Mutations in an antibody Fv designed against a DUF433 domain-containing protein

Target, a DUF433 domain-containing protein from Chloroflexota: MTLVIDVQPVPLETHKDGVVRIKGTRVTLDTVISAFLDGDTAEEIVEQYLSLELADVYAILGYYLKNRESVDKYLQKRQKQADKVRQENETHFPQSGLRERLLARQRDA

Starting Fv, with each chain numbered sequentially: VH: EVQLVESGGGLVKPGGSLKLSCAASGFTFDDYYMSWVRQTPEKRLEWVATITVDGSRKYYPDSVKGRFTISRDNAKNSLYLQMSSLRSEDTAMYYCARGQQEKENTGYFDYWGQGTSVTVSS VL: EIVLTQSPALMAASPGEKVTITCSVSLSSDDLEIFWYQQKSETSPKPWIYGNSKLASGVPVRFSGSGSGTSYSLTISSMEAEDAATYYCQQSFKIPLTFGGGTKLEIK

In silico complex, binder last:
């Protein structure tokens, strides 16, 4: 009996908005890599997310370790876009909570 | 057609044990994640446990981990919750709940039983 | 742990009024989806909205769900007496699975 060694695709899928998710789930690559960098093992990661399977998490971590520069650039771009959207929302809707903040300062002062 | 019928609730003293059962019918039981969810006297809903279709993985919140064990017998279409070291804060209505088959929705409860009452009191 | 905060805890609406119930989430993530349940007195919760916006079977079309980021809502376009109930939001993204504290909606 001979073990056949085939290429196994990484269980990642790029969606229309450019967001990379674990295939068949809503979990993003960001979530898995962030947990890993925080010190979680693959086993600990699957315990936190019902939709994840251990083999997929190990495959994704292996992919990350072999492609660190590319994935880090992707994650940095994701973080910059998230920060930009938050900053633009605060700029376009600056009056949200402004009256409350002004009233609070008057009371405290 | 889908039915989930819980049983085994009752009055128990702190530190005691109790085993809840849920009889399932009207669907292919071993295709679904199954869960226990409880509702406190204050009407708060709290997730208690989830088990995968083949029972290979079990999930619990820290509040019950080590004290409660979820299990299933797919040949009998039955779900169980073994509770031990019971505390007064475990007093609640316990519901058997079915997850959807889709991976993203396994923690969404699309059918609930009528519940079985557990009271932990001296 | 992801904390879901519902607002308001209690409200009343007249027939025909638009009702909005809010679920605020302690963590913003593209991965997160909110589920809603309706519970009437002395009954078990019923699935109501899943995947933020999809209506469960049998739910009237006057109900809708929306939201993103840290803020999600359930809306009734025109209140009916049968809509009086307690509504709970829920997340299943991260363990422990958590529910909001509930919004009790009464008819005026």
């Amino acid at each position: 009996m001979t073990l056949v060694i085939d290429v196994q695709p990484v269980p990642l899928e790029t969606h229309k908005d450019g967001v990379v998710r674990i295939k068949g789930t809503r979990v993003t690559l960001d979530t898995v890599i962030s947990a890993f960098l925080d010190g979680d093992t693959a086993e600990e990661i699957v315990e936190q997310y019902l939709s994840l399977e251990l083999a997929d998490v190990y495959a994704i971590l292996g992919y990350y370790l072999k492609n660190r520069e590319s994935v880090d650039k992707y994650l940095q771009k994701r973080q910059k876009q998230a920060d930009k959207v938050r900053q633009e929302n605060e700029t376009h809707f600056p009056q949200s909570g402004l009256r409350e903040r002004l009233l609070a300062r008057q009371r405290d002062a | 057609e889908v039915q989930l019928v819980e049983s085994g609730g009752g009055l128990v003293k702190p530190g005691g044990s109790l085993k809840l059962s849920c009889a399932a019918s009207g669907f292919t039981f071993d295709d679904y994640y199954m869960s226990w969810v409880r509702q406190t006297p204050e009407k708060r809903l709290e997730w208690v446990a989830t088990i995968t279709v083949d029972g290979s993985r079990k999930y619990y919140p820290d509040s019950v981990k080590g004290r409660f064990t979820i299990s299933r017998d797919n040949a009998k279409n039955s779900l169980y919750l073994q509770m031990s070291s019971l505390r007064s804060e475990d007093t609640a209505m316990y519901y058997c709940a079915r997850g959807q088959q889709e991976k993203e929705n396994t923690g969404y409860f699309d059918y609930w039983g009528q519940g079985t009452s557990v009271t932990v009191s001296s | 742990e992801i904390v879901l905060t519902q607002s308001p805890a209690l409200m009343a609406a007249s027939p025909g009024e638009k009702v909005t119930i809010t679920c605020s989430v302690s963590l913003s993530s593209d991965d997160l989806e909110i589920f809603w349940y309706q519970q009437k007195s002395e009954t078990s919760p019923k699935p109501w909205i899943y995947g933020n916006s999809k209506l469960a079977s049998g739910v009237p079309v006057r109900f809708s769900g929306s939201g993103s980021g840290t803020s999600y809502s359930l809306t009734i376009s025109s209140m009916e007496a049968e809509d009086a109930a307690t509504y709970y939001c829920q997340q299943s993204f991260k363990i422990p699975l958590t529910f909001g504290g509930g919004t009790k909606l009464e008819i005026k």

All structures and changes in binding described here are computed predictions, not measurements.

(1) The first variant changes light D to V at position 30 (CDR-L1) and light I to T at position 95 (CDR-L3). It ranks level with the starting design, which remains the reference, the best design so far. Light V30 gives up the aspartate's backbone hydrogen bonds to target R21 and R26 and its salt bridge with R78, while light D31 loses hold of target T28. Light T95 keeps the main-chain hydrogen bond to target Q48 and adds a bond to the backbone of target E47. Losses and gains may cancel.

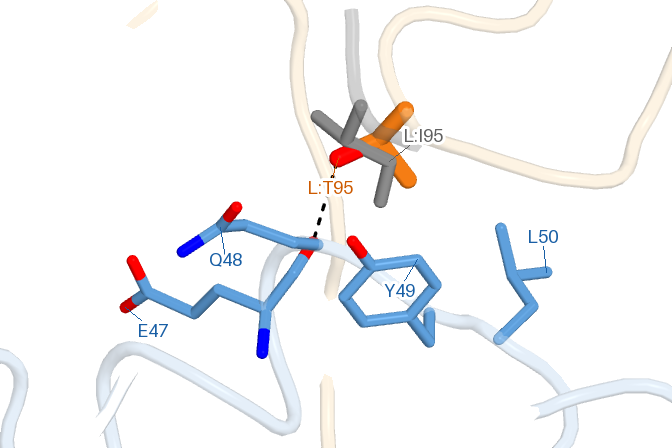
Light I to T at position 95 beside target E47, Q48, Y49 and L50, with the old side chain gray, the new one orange and the target blue. Only one of the repeated predictions is pictured each time, with dashes for its possible hydrogen bonds; the text counts only contacts that most of the models share.

(2) Heavy G to P at position 107, in CDR-H3, is predicted to weaken binding. The glycine only grazes target L50, whereas the proline rests against it. Added contact does not explain a loss, but proline restricts the backbone and may disfavor the shape this loop needs.

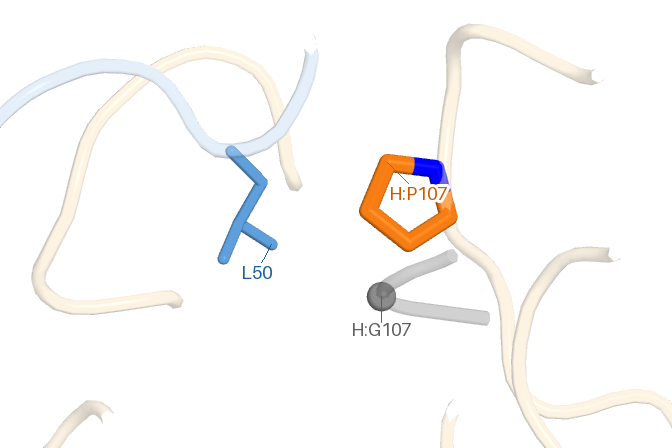
Heavy G to P at position 107, with target L50.

(3) Heavy R to L at position 57 (CDR-H2), together with light I to V at position 95, is predicted to be neutral. Either residue at heavy 57 makes only marginal contact with target V46. The smaller light V95 retains the main-chain bond and packing with target Q48 but no longer reaches target L50, which heavy T50 now contacts.

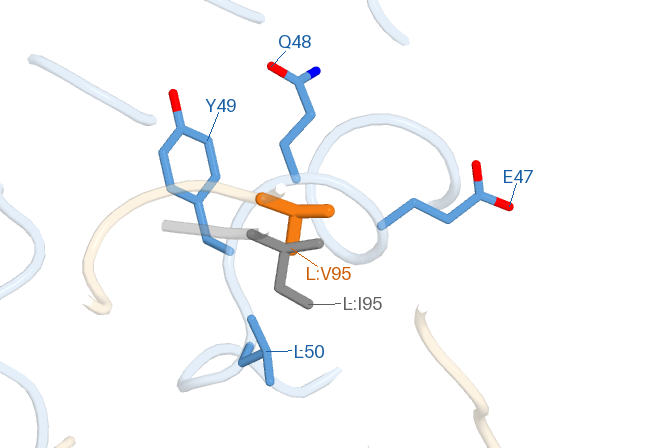
Light I to V at position 95, with target E47 to L50.

(4) With heavy N to K at position 105, in CDR-H3, computed binding is essentially unchanged. The asparagine has no persistent partner, and the lysine lies against target S51. Around target L50, heavy Y33 gains contact as light I95 and L97 lose it, suggesting that packing is redistributed without net benefit.

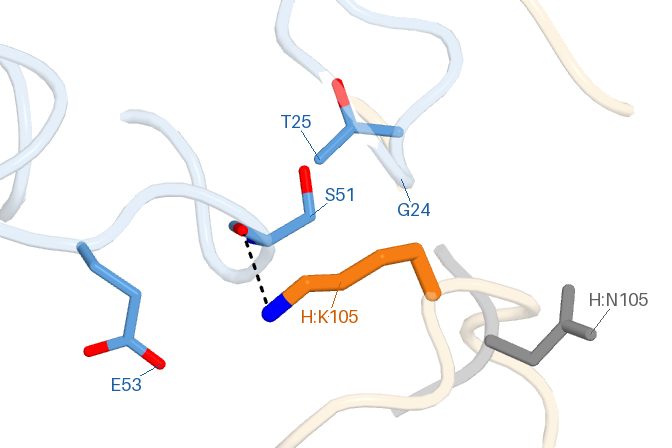
Heavy N to K at position 105 near target G24, T25, S51 and E53, with the old binder laid onto the new pose.

(5) Combining heavy Y to H at position 59 (CDR-H2) with light L to E at position 97 (CDR-L3) gives a poorer predicted binder. Heavy H59 stays on target L50 and replaces packing against target E47 with a hydrogen bond. Light E97 largely loses the leucine's contact with target L50, and heavy K103 loses its salt bridge to target E53. A carboxylate beside a hydrophobic side chain is a plausible cost, although the two mutations are not separated.

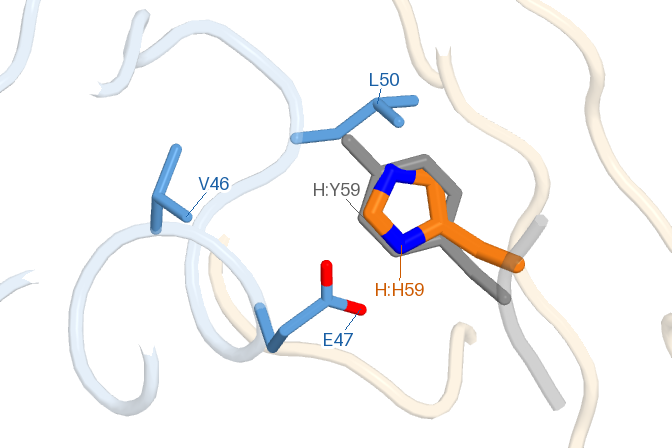
Heavy Y to H at position 59, with target V46, E47 and L50.

(6) Light K to F at position 94, in CDR-L3, ranks far worse. The lysine packs against target Y49, as its long aliphatic stem allows. With phenylalanine, the complex cannot be modelled with confidence. A rigid ring may not fit where the flexible chain does, but there are no reliable contacts to confirm this.

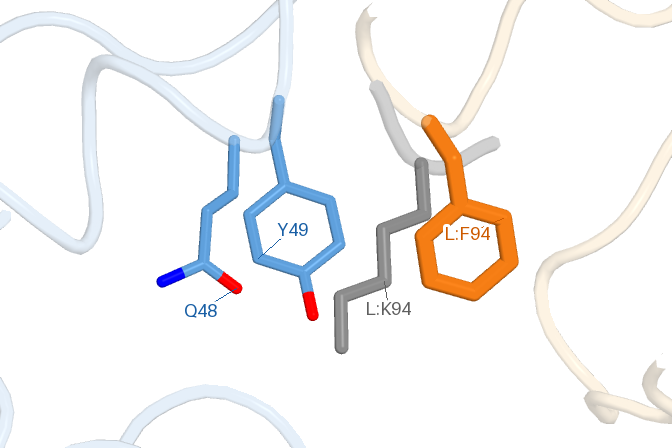
Light K to F at position 94, with target Q48 and Y49.

(7) Computed binding goes down with heavy R to Y at position 57. The arginine brushes target V46, and the tyrosine instead brushes target L54. Such faint contacts leave the loss unexplained. Since leucine is tolerated here in variant 3, the ring may matter more than the missing charge.

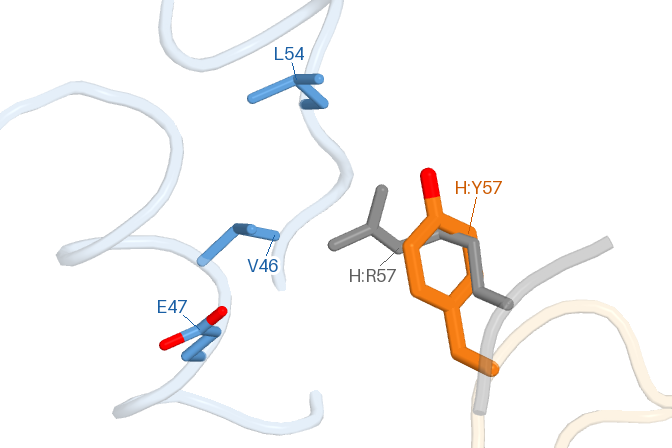
Heavy R to Y at position 57, with target V46, E47 and L54.

(8) Light D to E at position 31, in CDR-L1, is predicted to strengthen binding. Both acids pack against target V27 and T28 and hydrogen-bond to the T28 backbone and the hydroxyls of T28 and T31. The glutamate also packs on target R26, in place of a backbone hydrogen bond. Heavy Y33 and T50 take over contact with target L50 from light I95 and L97, and light D30 loses its salt bridge to target R78. The extra methylene may let the carboxylate reach the same threonines while the Fv seats more favorably. This variant becomes the reference.

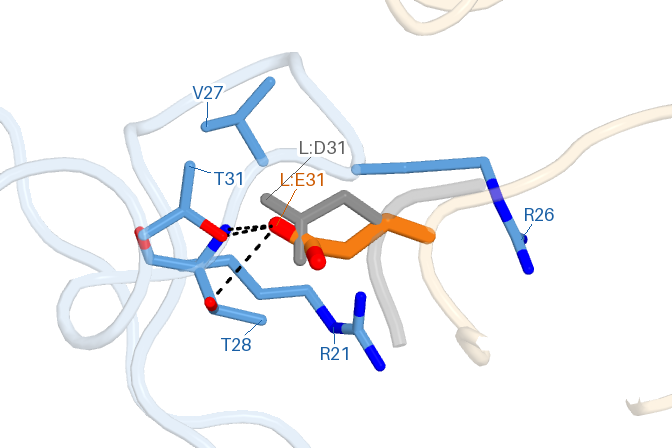
Light D to E at position 31, with target R21, R26, V27, T28 and T31.

(9) Heavy Y to F at position 33 (CDR-H1) and light L to F at position 32 (CDR-L1) together leave the ranking about the same. Heavy F33 contacts target L50 just as the tyrosine does, so the hydroxyl appears dispensable. Light 32 goes from a glancing contact with target R26 to a backbone hydrogen bond, without evident benefit.

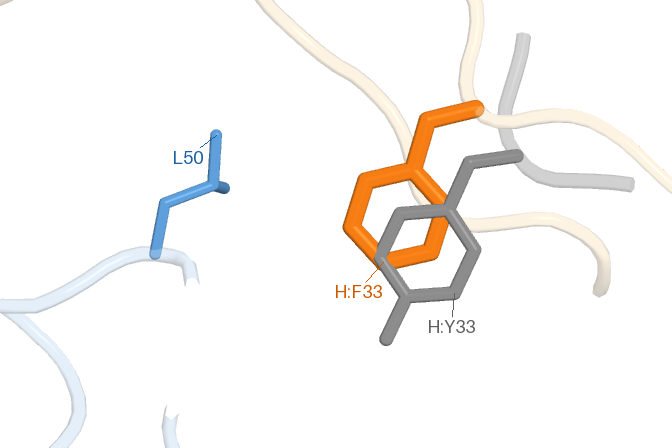
Heavy Y to F at position 33, with target L50.

(10) Two CDR-H3 mutations, heavy E to D at position 104 and heavy N to K at position 105, yield a better predicted binder. The glutamate only skims target G24 and T25, while the shorter aspartate settles against T25. Neither residue at heavy 105 has a lasting contact. Neighboring heavy K103 gains a hydrogen bond to the backbone of target K23 and loses its salt bridge with target E53. The loop may now fit this stretch of the target more closely. Heavy K105 alone is neutral in variant 4, but on an earlier reference, so the credit cannot be assigned. Both mutations join light E31 in the reference.

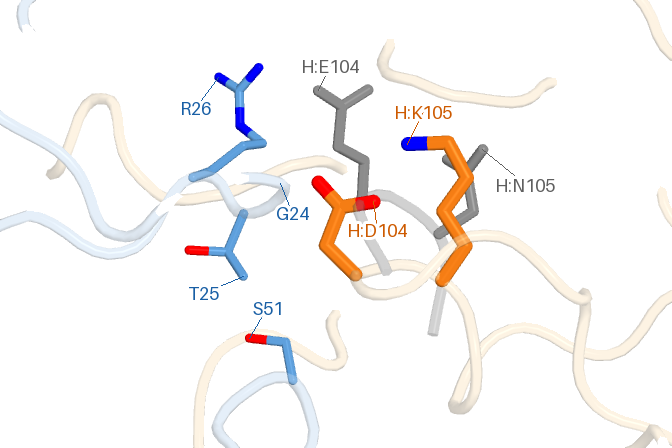
Heavy E to D at position 104 and N to K at position 105, with target G24, T25, R26 and S51.

(11) The pairing of heavy Y to D at position 33 with heavy D to N at position 104 is predicted to be deleterious. Heavy 33 loses its contact with target L50, and heavy 104 its contact with target T25. Heavy T50 also leaves target L50, and heavy K103 stops packing on target G24 and T25. A short acid is probably a poor substitute for a ring against leucine, but either mutation could contribute.

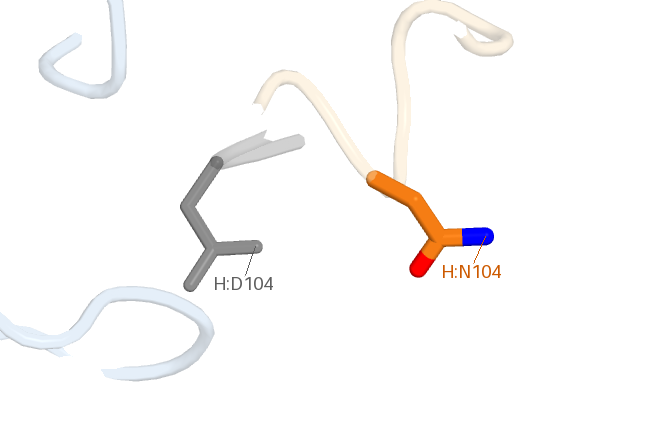
Heavy D to N at position 104, with the old binder laid onto the new pose and no target residue close enough to draw.

(12) Light E to A at position 33, in CDR-L1, makes no appreciable difference to predicted binding. The alanine still touches target R26 but cannot form the glutamate's salt bridge. The pose shifts, and heavy D104 pairs with that arginine instead, which may compensate. Heavy T106 gains packing on target L50 and S51, while heavy K103 loses contacts with target K23, E53 and D56.

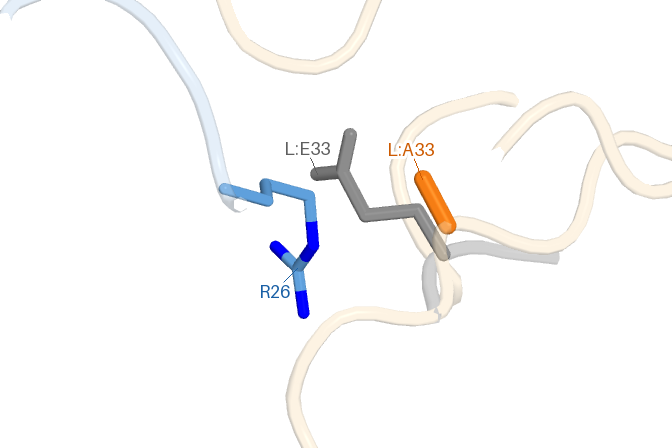
Light E to A at position 33 beside target R26, with the old binder laid onto the new pose.

(13) The variant with heavy T to Q at position 106, in CDR-H3, ranks worse. A marginal contact with target L50 becomes an equally marginal one with target S51. Heavy K103 loses its bond to the target K23 backbone, heavy D104 leaves target T25, and heavy T50 leaves target L50. The compact, branched threonine may therefore help position its neighbors.

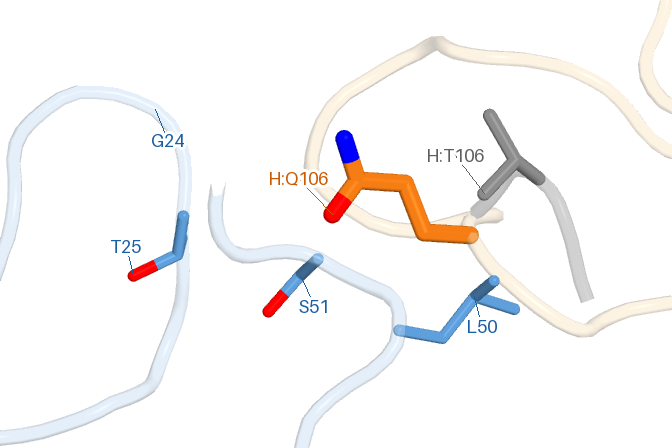
Heavy T to Q at position 106, with target G24, T25, L50 and S51.

(14) For light L to Y at position 97, computed binding goes down. Both side chains pack on target L50, but the contacts of CDR-H3 rearrange. Heavy D104 gains a hydrogen bond to the backbone of target R26, while heavy K103 trades target K23, G24 and E53 for S51. Taken with variant 5, this suggests that the site suits a medium-sized aliphatic residue better than a ring or an acid.

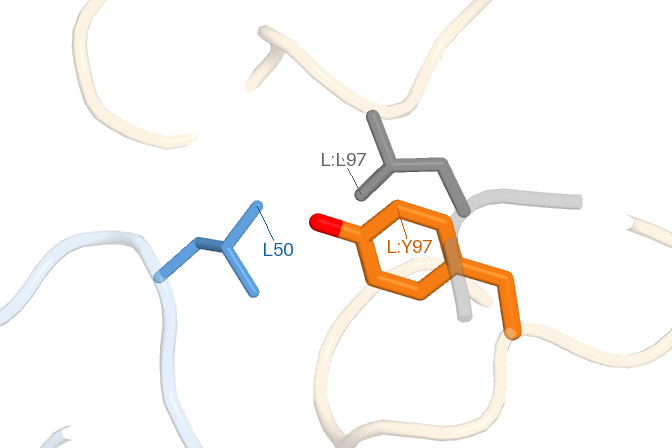
Light L to Y at position 97, with target L50.

(15) Heavy D to S at position 104 is predicted to be neutral. Packing on target T25 gives way to faint contacts with target G24, T25, R26 and S51. Neither the negative charge nor that packing seems essential, so any advantage over the original glutamate may lie in smaller size.

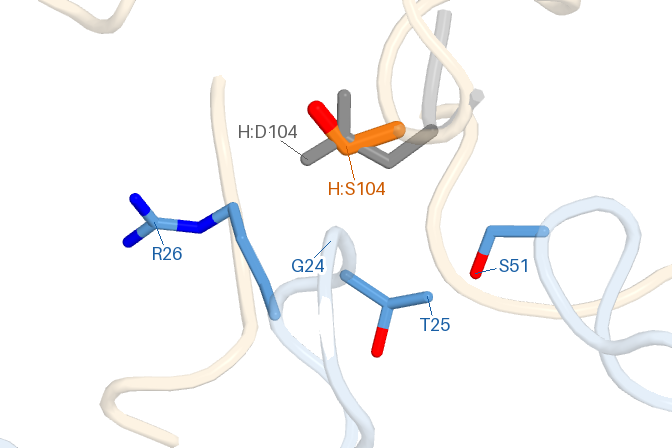
Heavy D to S at position 104, with target G24, T25, R26 and S51.

(16) Light I to A at position 95 ranks alongside the reference. The alanine preserves both the main-chain hydrogen bond and the packing with target Q48, although a few contacts elsewhere lapse, including heavy Y33 with target L50. As in variants 1 and 3, the bond survives a smaller side chain, so this position appears to work mainly through its backbone.

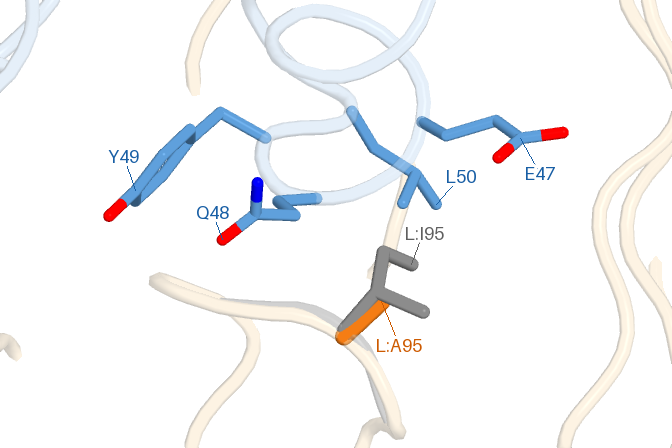
Light I to A at position 95, with target E47 to L50.

(17) Light F to S at position 93, in CDR-L3, is a poorer predicted binder. The phenylalanine lies against target V27 and Y49, whereas the serine only just reaches target Q48 and Y49. Light D30 also loses a salt bridge to target R21. A small polar side chain probably leaves this hydrophobic patch poorly covered.

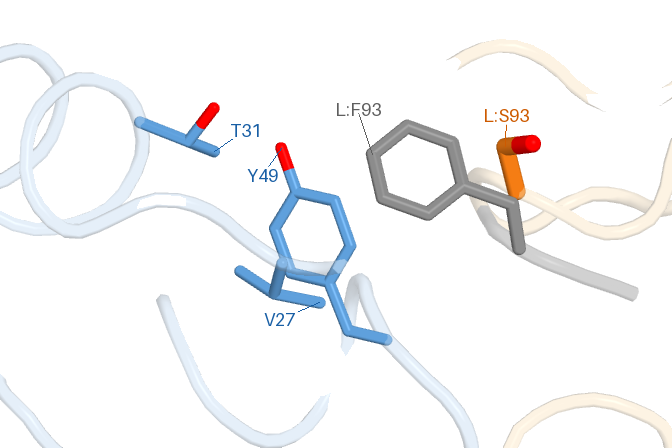
Light F to S at position 93, with target V27, T31 and Y49.

The best design overall is variant 10, which carries light D to E at position 31, heavy E to D at position 104 and heavy N to K at position 105. It is a better predicted binder than the starting design, and its interface is modelled with confidence.

Final Fv: VH: EVQLVESGGGLVKPGGSLKLSCAASGFTFDDYYMSWVRQTPEKRLEWVATITVDGSRKYYPDSVKGRFTISRDNAKNSLYLQMSSLRSEDTAMYYCARGQQEKDKTGYFDYWGQGTSVTVSS VL: EIVLTQSPALMAASPGEKVTITCSVSLSSDELEIFWYQQKSETSPKPWIYGNSKLASGVPVRFSGSGSGTSYSLTISSMEAEDAATYYCQQSFKIPLTFGGGTKLEIK

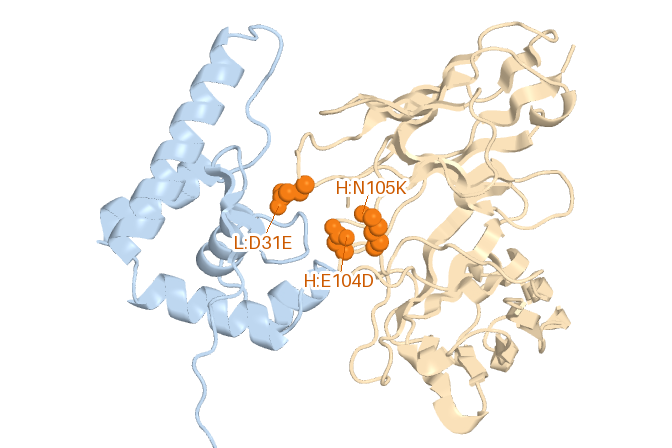
The final complex, with the target pale blue, the binder pale orange and side chains that differ from the start shown as orange spheres.

The predictions favor a binder that combines polar contacts along the target's K23 to T28 loop with nonpolar packing around target Y49 and L50. On the polar side, glutamate is preferred to aspartate at light 31, where it bonds to target T28 and T31. Heavy K103, never itself mutated, reaches the target K23 backbone and D56, with a short residue at heavy 104 and threonine at heavy 106 favored beside it. The salt bridges from light D30 and E33 appear replaceable when other contacts compensate.

On the nonpolar side, the predictions favor an aromatic ring at light 93 against target V27 and Y49, and a flexible lysine at light 94 against Y49. Target L50 is best surrounded by leucine at light 97 and rings at heavy 33 and 59, although the evidence for those rings comes from paired mutations. Light 95 supplies a main-chain bond to target Q48 and accepts several small or branched side chains. The changes to avoid are phenylalanine at light 94 above all, tyrosine at light 97 or heavy 57, serine at light 93, glutamine at heavy 106, proline at heavy 107 and, probably, acids facing target L50.